Biochemist: The target is bacterial glycine cleavage system H protein: MSENQYYYTTSHECFSLEGQTATVSITEYAVDQLGEITFVQLPEVGRELSKGESFGEIESVKTVSELYAPVSGKVVAINSELDAQPELVNDDSLKLGWMLKIELSQPDEVSQCMDQAAYQEYLDGLS

The starting nanobody, numbered sequentially, is: EVQLVESGGGLVQAGGSLRLSCAASGSTFSRSVVGWYRQAPGKQRVVVASILPNGATFYSNSVKGRFTISRDNAKNTVYLQMNSLKPEDTAVYYCWLGQNYRRTYWGQGTQVTVSS

The predicted pose of the binder on its target:
Amino acid sequence: MSENQYYYTTSHECFSLEGQTATVSITEYAVDQLGEITFVQLPEVGRELSKGESFGEIESVKTVSELYAPVSGKVVAINSELDAQPELVNDDSLKLGWMLKIELSQPDEVSQCMDQAAYQEYLDGLS
Amino acid sequence: EVQLVESGGGLVQAGGSLRLSCAASGSTFSRSVVGWYRQAPGKQRVVVASILPNGATFYSNSVKGRFTISRDNAKNTVYLQMNSLKPEDTAVYYCWLGQNYRRTYWGQGTQVTVSS
């Protein structure tokens, strides 16, 4: 039905597009590196983000990492389920563990993000 | 490598219409962000309209309601329908294609001149 094309950053955030809105998650690779997720801090709806700006934090049993906006725009939704159930990120980072939705303000930034093939090449270079 | 060939520019009276076309070579068109920028004399190149791979369209405030961007992935072509043209729309119009993580491609530009 809908094409699930994802776009990726070098800091391991990713997003899919529906209309003018990006749904942002972290990649399975990031989840594997972090381990068991214990806390996710998300911004308030209405916040304006610039590409590369920290929008929140994610905490695992191993570490705390910042979450960065993959594209510029306005936060129009957050996944409030992650407050009580941060493990949804472990269970299904791309769908159940989605984090926020950004209404794009700079659509050309999508071309600056990796597609899946480019992200796989990036990951291969890390090992 | 992607090549972009623009057509459809010209001279038109205010209130008139033009349709720009940009044909892309290469197999990645359907997965690319494509669009149009313009550069008026003495001004910086600015975005006019963009269309994402999922078909979502974006327009600068100055052209909303007058211009329509569309794409035909079967023909590897992006279009800009320009209606209700004004003298301030006079510019060189550039087709643009962004390959994710790789390269940005630009056409050579096509002149649009709107006479009062």

Structural biologist: None of these binders has been made or assayed; structures and outcomes alike are computed.

Biochemist: The first step is R31->Y/V33->Y/N100->D. In the binder, R31 has no steady contact, V33 rests on target V110 and S111, and N100 touches target Y7 and hydrogen-bonds to the V110 and C113 backbone. Does this reduce predicted binding?

Structural biologist: Yes, predicted binding falls sharply, with no reliable pose. Tyrosine may crowd valine's site, but the three effects can't be separated.

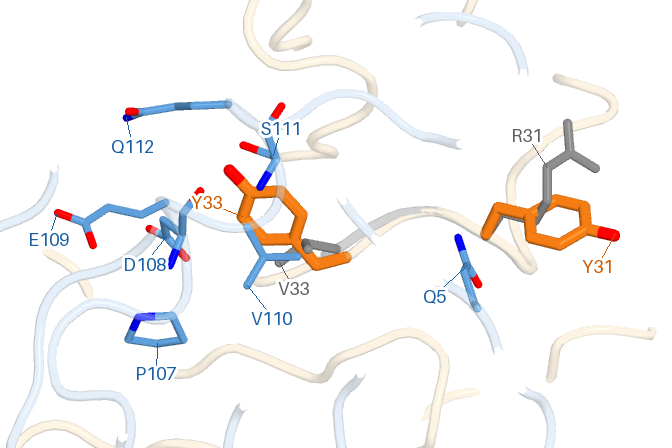
V33->Y and R31->Y overlaid on the earlier pose near target Q5, V110 and S111, with old side chains gray, new ones orange and target residues blue. Throughout, dashed lines are the polar contacts of just the one model drawn; the text goes by what most predictions agree on, which may be fewer bonds.

Biochemist: Does A56->Q reduce computed affinity? This CDR2 alanine lies against target G19.

Structural biologist: Yes, computed affinity drops steeply, and the binder's placement becomes uncertain. Alanine sits close to a target loop, where glutamine probably lacks room.

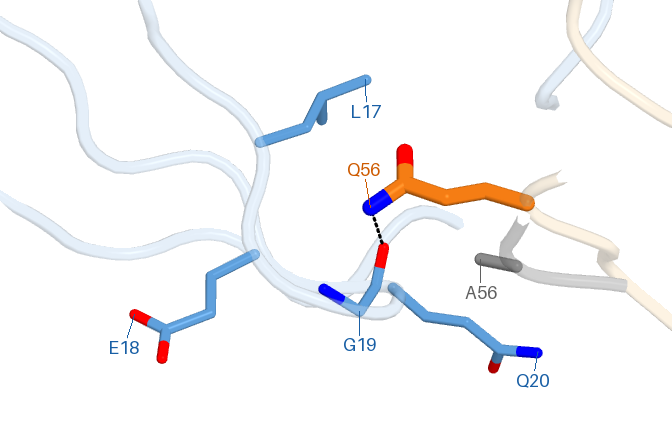
A56->Q beside target G19 and Q20.

Biochemist: R102, in CDR3, only grazes target E121. Rate R102->G as positive, negative or null for predicted affinity.

Structural biologist: Strongly negative, by prediction, with no dependable pose. So faint a contact hardly explains that; glycine may loosen the loop in this sequence.

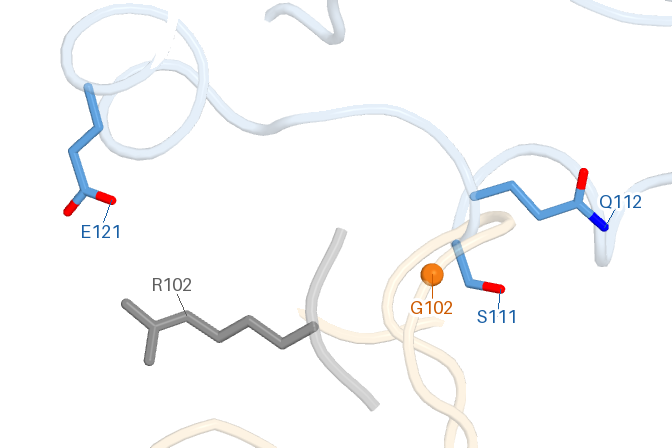
R102->G overlaid on the earlier pose near target S111 and E121.

Biochemist: Next is V33->Y/F58->M/N100->L. V33 and N100 have their original contacts, and F58 covers target Q20, L104 and P107. Is the binder expected to hold on more or less avidly?

Structural biologist: Far less avidly in the model, which finds no convincing arrangement. Losing F58's ring or N100's hydrogen-bonding amide could matter, as could bulk at 33.

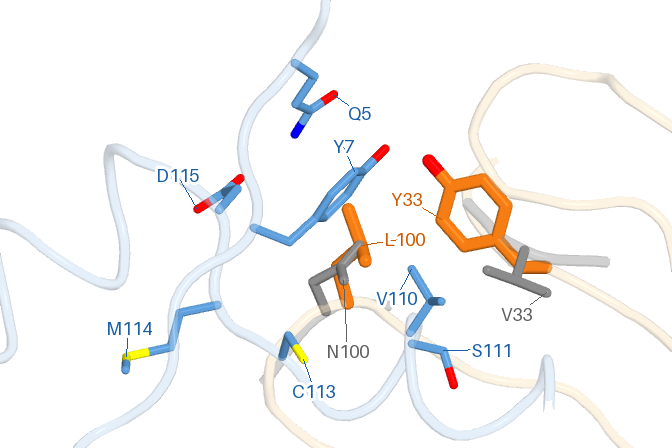
N100->L and V33->Y near target Y7, V110, S111 and C113.

Biochemist: Is R102->G/T104->S neutral for modelled binding? R102 brushes target E121, and binder T104 has no regular partner.

Structural biologist: No, it's predicted to be very detrimental, leaving the pose unresolved. Serine evidently doesn't rescue the glycine.

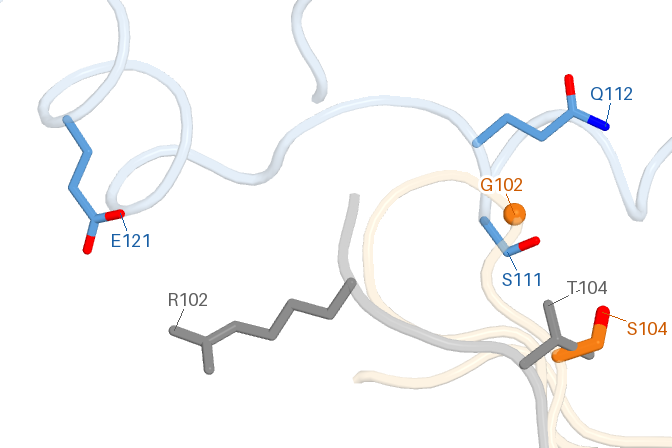
R102->G/T104->S overlaid on the earlier pose near target S111 and E121.

Biochemist: Is the nanobody predicted to bind better with S32->A/Y101->M/R102->G? S32 has no steady contact, Y101 pairs backbones with target S111 and touches M114, and R102 skims E121.

Structural biologist: Yes, predicted binding improves, making this the best design so far. M101 hydrogen-bonds backbone to backbone with target S111 and C113, and nestles against M114 and A118. G102 also pairs with S111, and binder N100 gains a hydrogen bond to target D115. A32 makes no lasting contact. Flexible methionine and glycine together may let CDR3 settle closer.

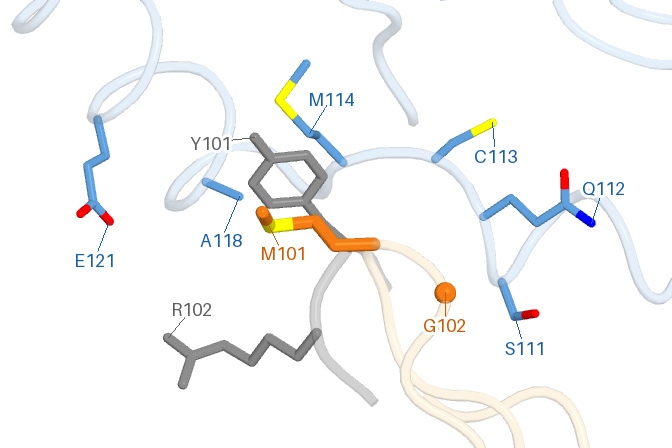
Y101->M and R102->G near target S111, C113, M114 and A118.

Biochemist: On that design, does M101->Y reduce predicted binding? It replaces the methionine lying against target M114 and A118.

Structural biologist: Yes, heavily, the prediction says. Tyrosine keeps both backbone bonds and the M114 contact, but loses A118, and the pose shifts. So methionine matters here, probably fitting where a rigid ring can't. Every variant pairing Y101 with G102 has fared badly.

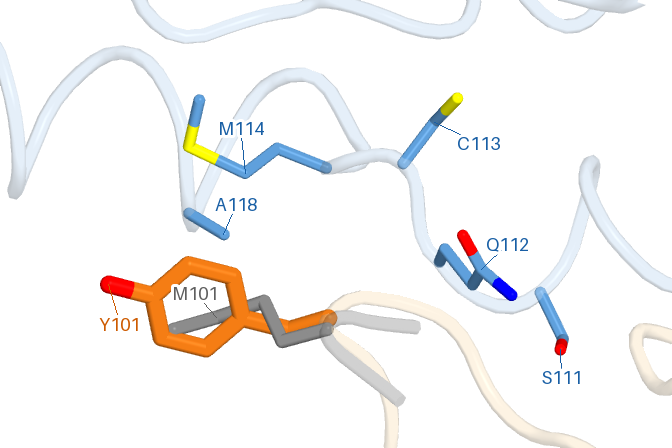
M101->Y near target M114 and A118.

Biochemist: Does P53->R/F58->I/N100->D reduce expected affinity? P53 scarcely reaches target Y7, F58 covers Q20, L104 and P107, and N100 now touches M114 and hydrogen-bonds to D115.

Structural biologist: Yes, expected affinity falls a long way, with no trustworthy pose. Aspartate beside target D115 could be repelled, though the other mutations may contribute.

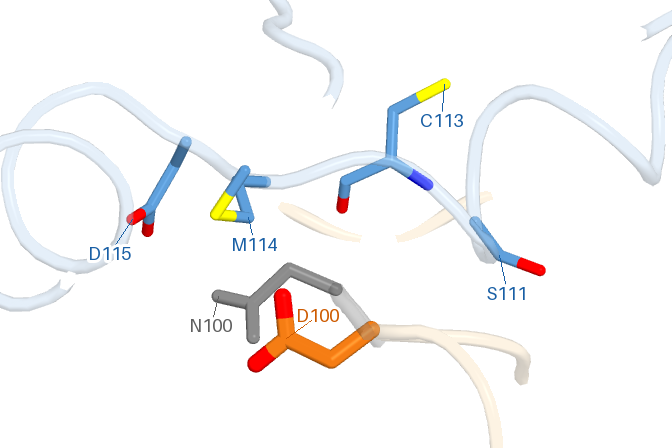
N100->D overlaid on the earlier pose near target M114 and D115.

Biochemist: How would you rate S50->K/N100->Y? S50 hydrogen-bonds to target D108, and N100 to D115.

Structural biologist: Very negative, according to the model, which can't place the binder reliably. Lysine would complement D108's charge, but either new side chain may be too large.

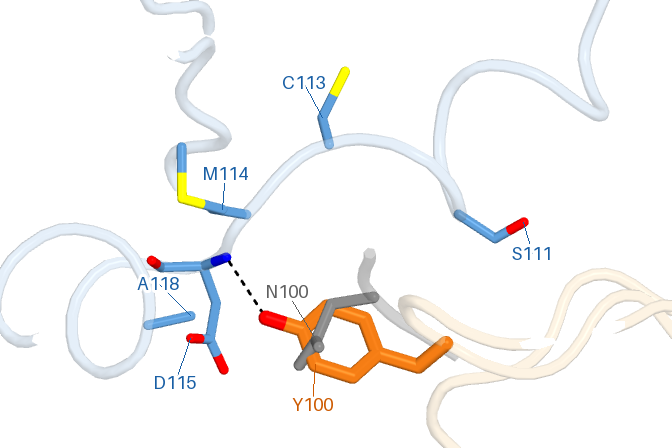
N100->Y near target M114 and D115.

Biochemist: Take R31->L/L52->Y/G102->Q. R31 lightly touches target Q5 and D115, L52 sits on P107 and V110, and G102 pairs with the S111 backbone. Is modelled binding more avid, or less?

Structural biologist: Much less, as computed, and no clear pose emerges. Tyrosine might overfill leucine's hydrophobic site, or glutamine might restrict CDR3; neither is isolated.

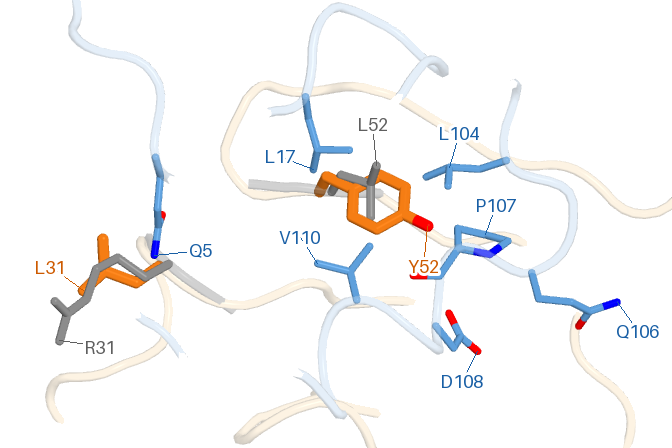
L52->Y and R31->L overlaid on the earlier pose near target Q5, P107 and V110.

Biochemist: Is P53->A/N54->K/A56->P neutral? P53 grazes target Y7, N54 hydrogen-bonds to the G19 backbone, and A56 meets G19 and Q20.

Structural biologist: No, it's modelled as severely detrimental, with the docking uncertain. Removing one proline and adding another may reshape CDR2, while lysine takes away N54's amide.

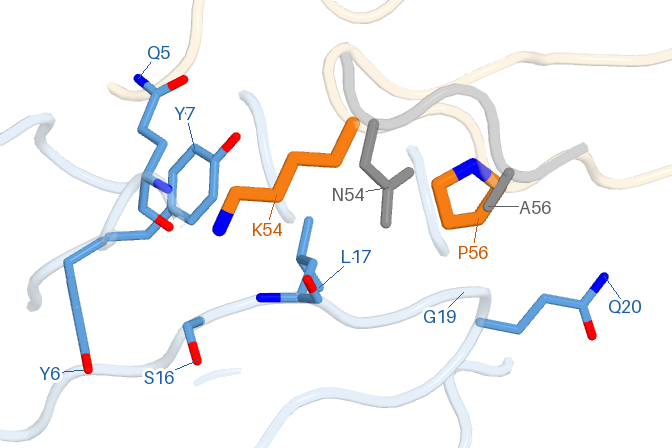
N54->K and A56->P overlaid on the earlier pose near target G19 and Q20.

Biochemist: Is the nanobody expected to bind better with N54->E/F58->Y/N100->S? N54 bonds to target G19, F58 spans Q20, L104 and P107, and N100 bonds to D115.

Structural biologist: No, far worse by prediction, without a credible pose. Glutamate can't donate a hydrogen bond to a backbone carbonyl, tyrosine adds polarity at a largely hydrophobic patch, and serine has less reach. Any could be responsible.

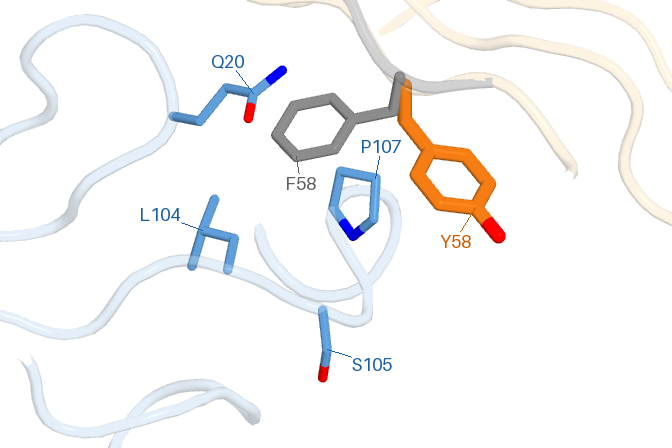
F58->Y overlaid on the earlier pose near target Q20, L104 and P107.

Biochemist: Does S50->T reduce computed binding? This CDR2 serine hydrogen-bonds to target D108.

Structural biologist: No, it increases predicted binding, and we carry it forward. T50 leans on target P107, although the D108 bond disappears, as does binder N100's bond to D115. Threonine's extra methyl probably suits the nonpolar proline ring enough to outweigh both losses.

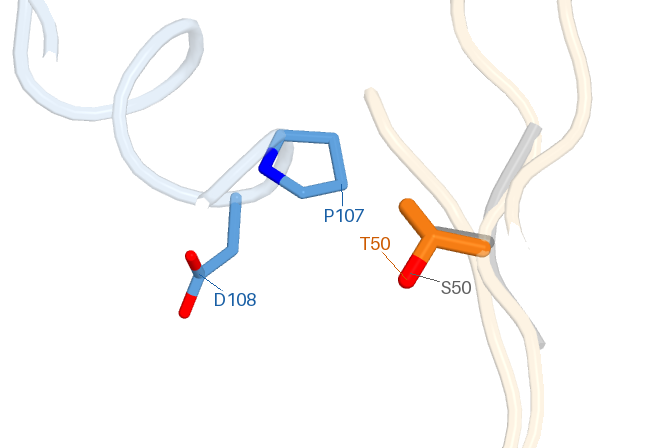
S50->T beside target P107 and D108.

Biochemist: Does Q99->Y/T104->S reduce predicted affinity? Q99, in CDR3, makes glancing contact with target S111, and binder T104 has no steady partner.

Structural biologist: No, computed affinity rises, so both mutations stay. Y99 hydrogen-bonds to target D115. Binder N100 gains a backbone pairing with S111 and a bond to the D115 backbone. S104 remains uninvolved, so tyrosine's reach and hydroxyl are the likelier cause, though it isn't tried alone.

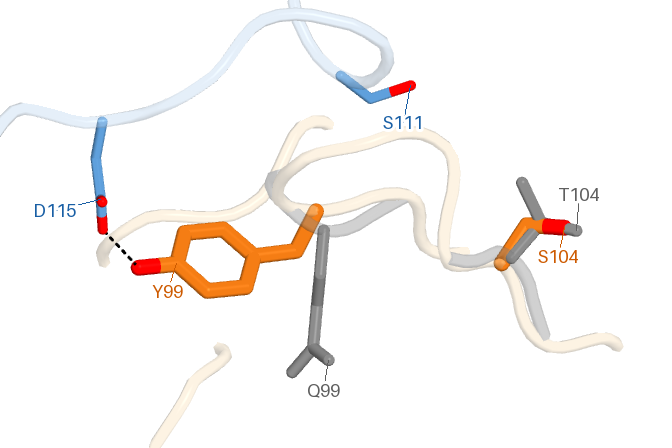
Q99->Y/T104->S with target S111 and D115.

Biochemist: Rate L52->N/F58->L. L52 rests on target P107 and V110, and F58 on Q20, L104 and P107.

Structural biologist: Deeply negative in the prediction, with no settled pose. One side chain turns polar and the other shrinks, plausibly weakening the hydrophobic cover around P107.

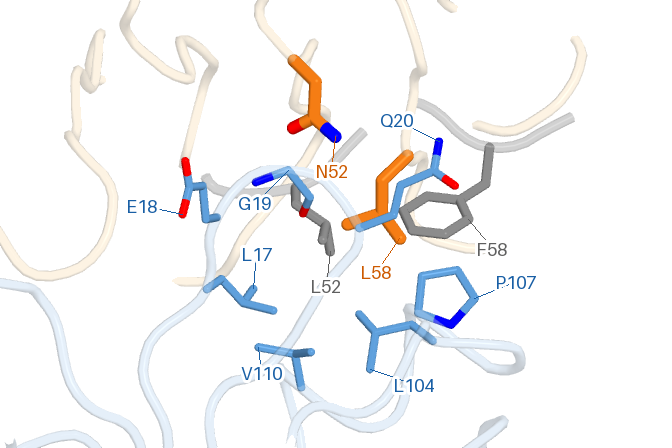
F58->L and L52->N near target L104, P107 and V110.

Biochemist: After V33->T/L52->N/G102->Q, is predicted binding more or less avid? V33 touches target V110 and S111, L52 touches P107 and V110, and G102 bonds to S111.

Structural biologist: Far less avid, the model suggests, and the pose is doubtful. Both nonpolar partners of V110 become polar, which may be costly, but losing glycine could also contribute.

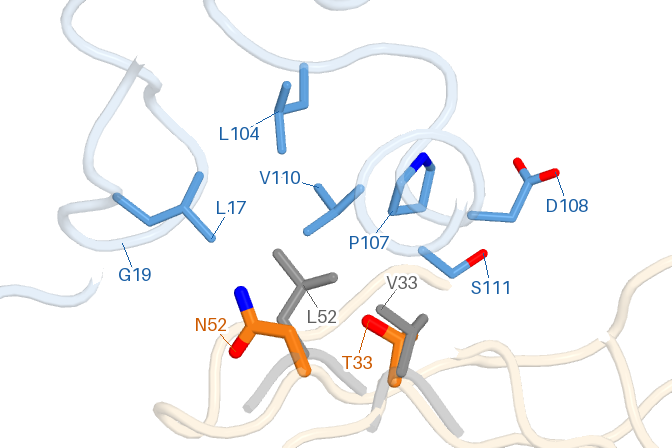
V33->T and L52->N overlaid on the earlier pose near target P107, V110 and S111.

Biochemist: Which design is best overall?

Structural biologist: The one carrying S32->A/S50->T/Q99->Y/Y101->M/R102->G/T104->S. It has a confidently modelled interface and is predicted to bind far better than the start: EVQLVESGGGLVQAGGSLRLSCAASGSTFSRAVVGWYRQAPGKQRVVVATILPNGATFYSNSVKGRFTISRDNAKNTVYLQMNSLKPEDTAVYYCWLGYNMGRSYWGQGTQVTVSS

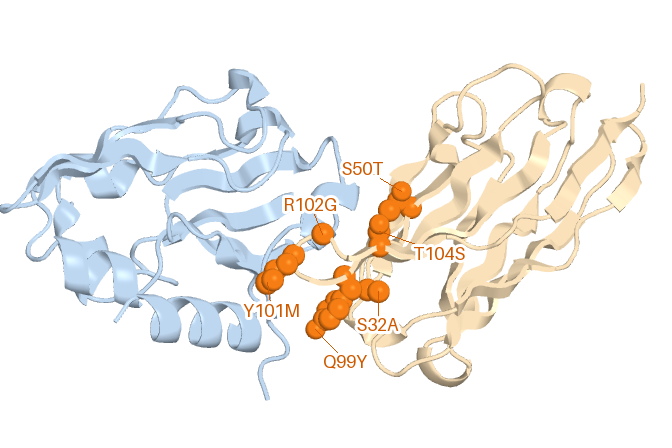
The whole final complex, with the target pale blue, the binder pale orange and side chains that differ from the start as orange spheres.

Biochemist: What does this target want from a binder?

Structural biologist: The predictions favor snug, mostly nonpolar cover over target L104 and the helical residues P107 and V110, supplied by binder V33, T50, L52 and F58, with W96 against target D108. At the target's G19 and Q20 loop, they favor a small residue at binder 56, flanked by hydrogen bonds from N54 and the T57 backbone.

In CDR3, they favor backbone pairing with target S111 through N100, M101 and G102, a flexible methionine against target M114, and neutral hydrogen-bonding partners, Y99 and N100, for D115.

They argue against glutamine at binder 56 and against pairing Y101 with G102. Bulky or polar replacements at 33 and 52, and replacing N54, F58 or N100, also look risky, though those appear only in combined mutations.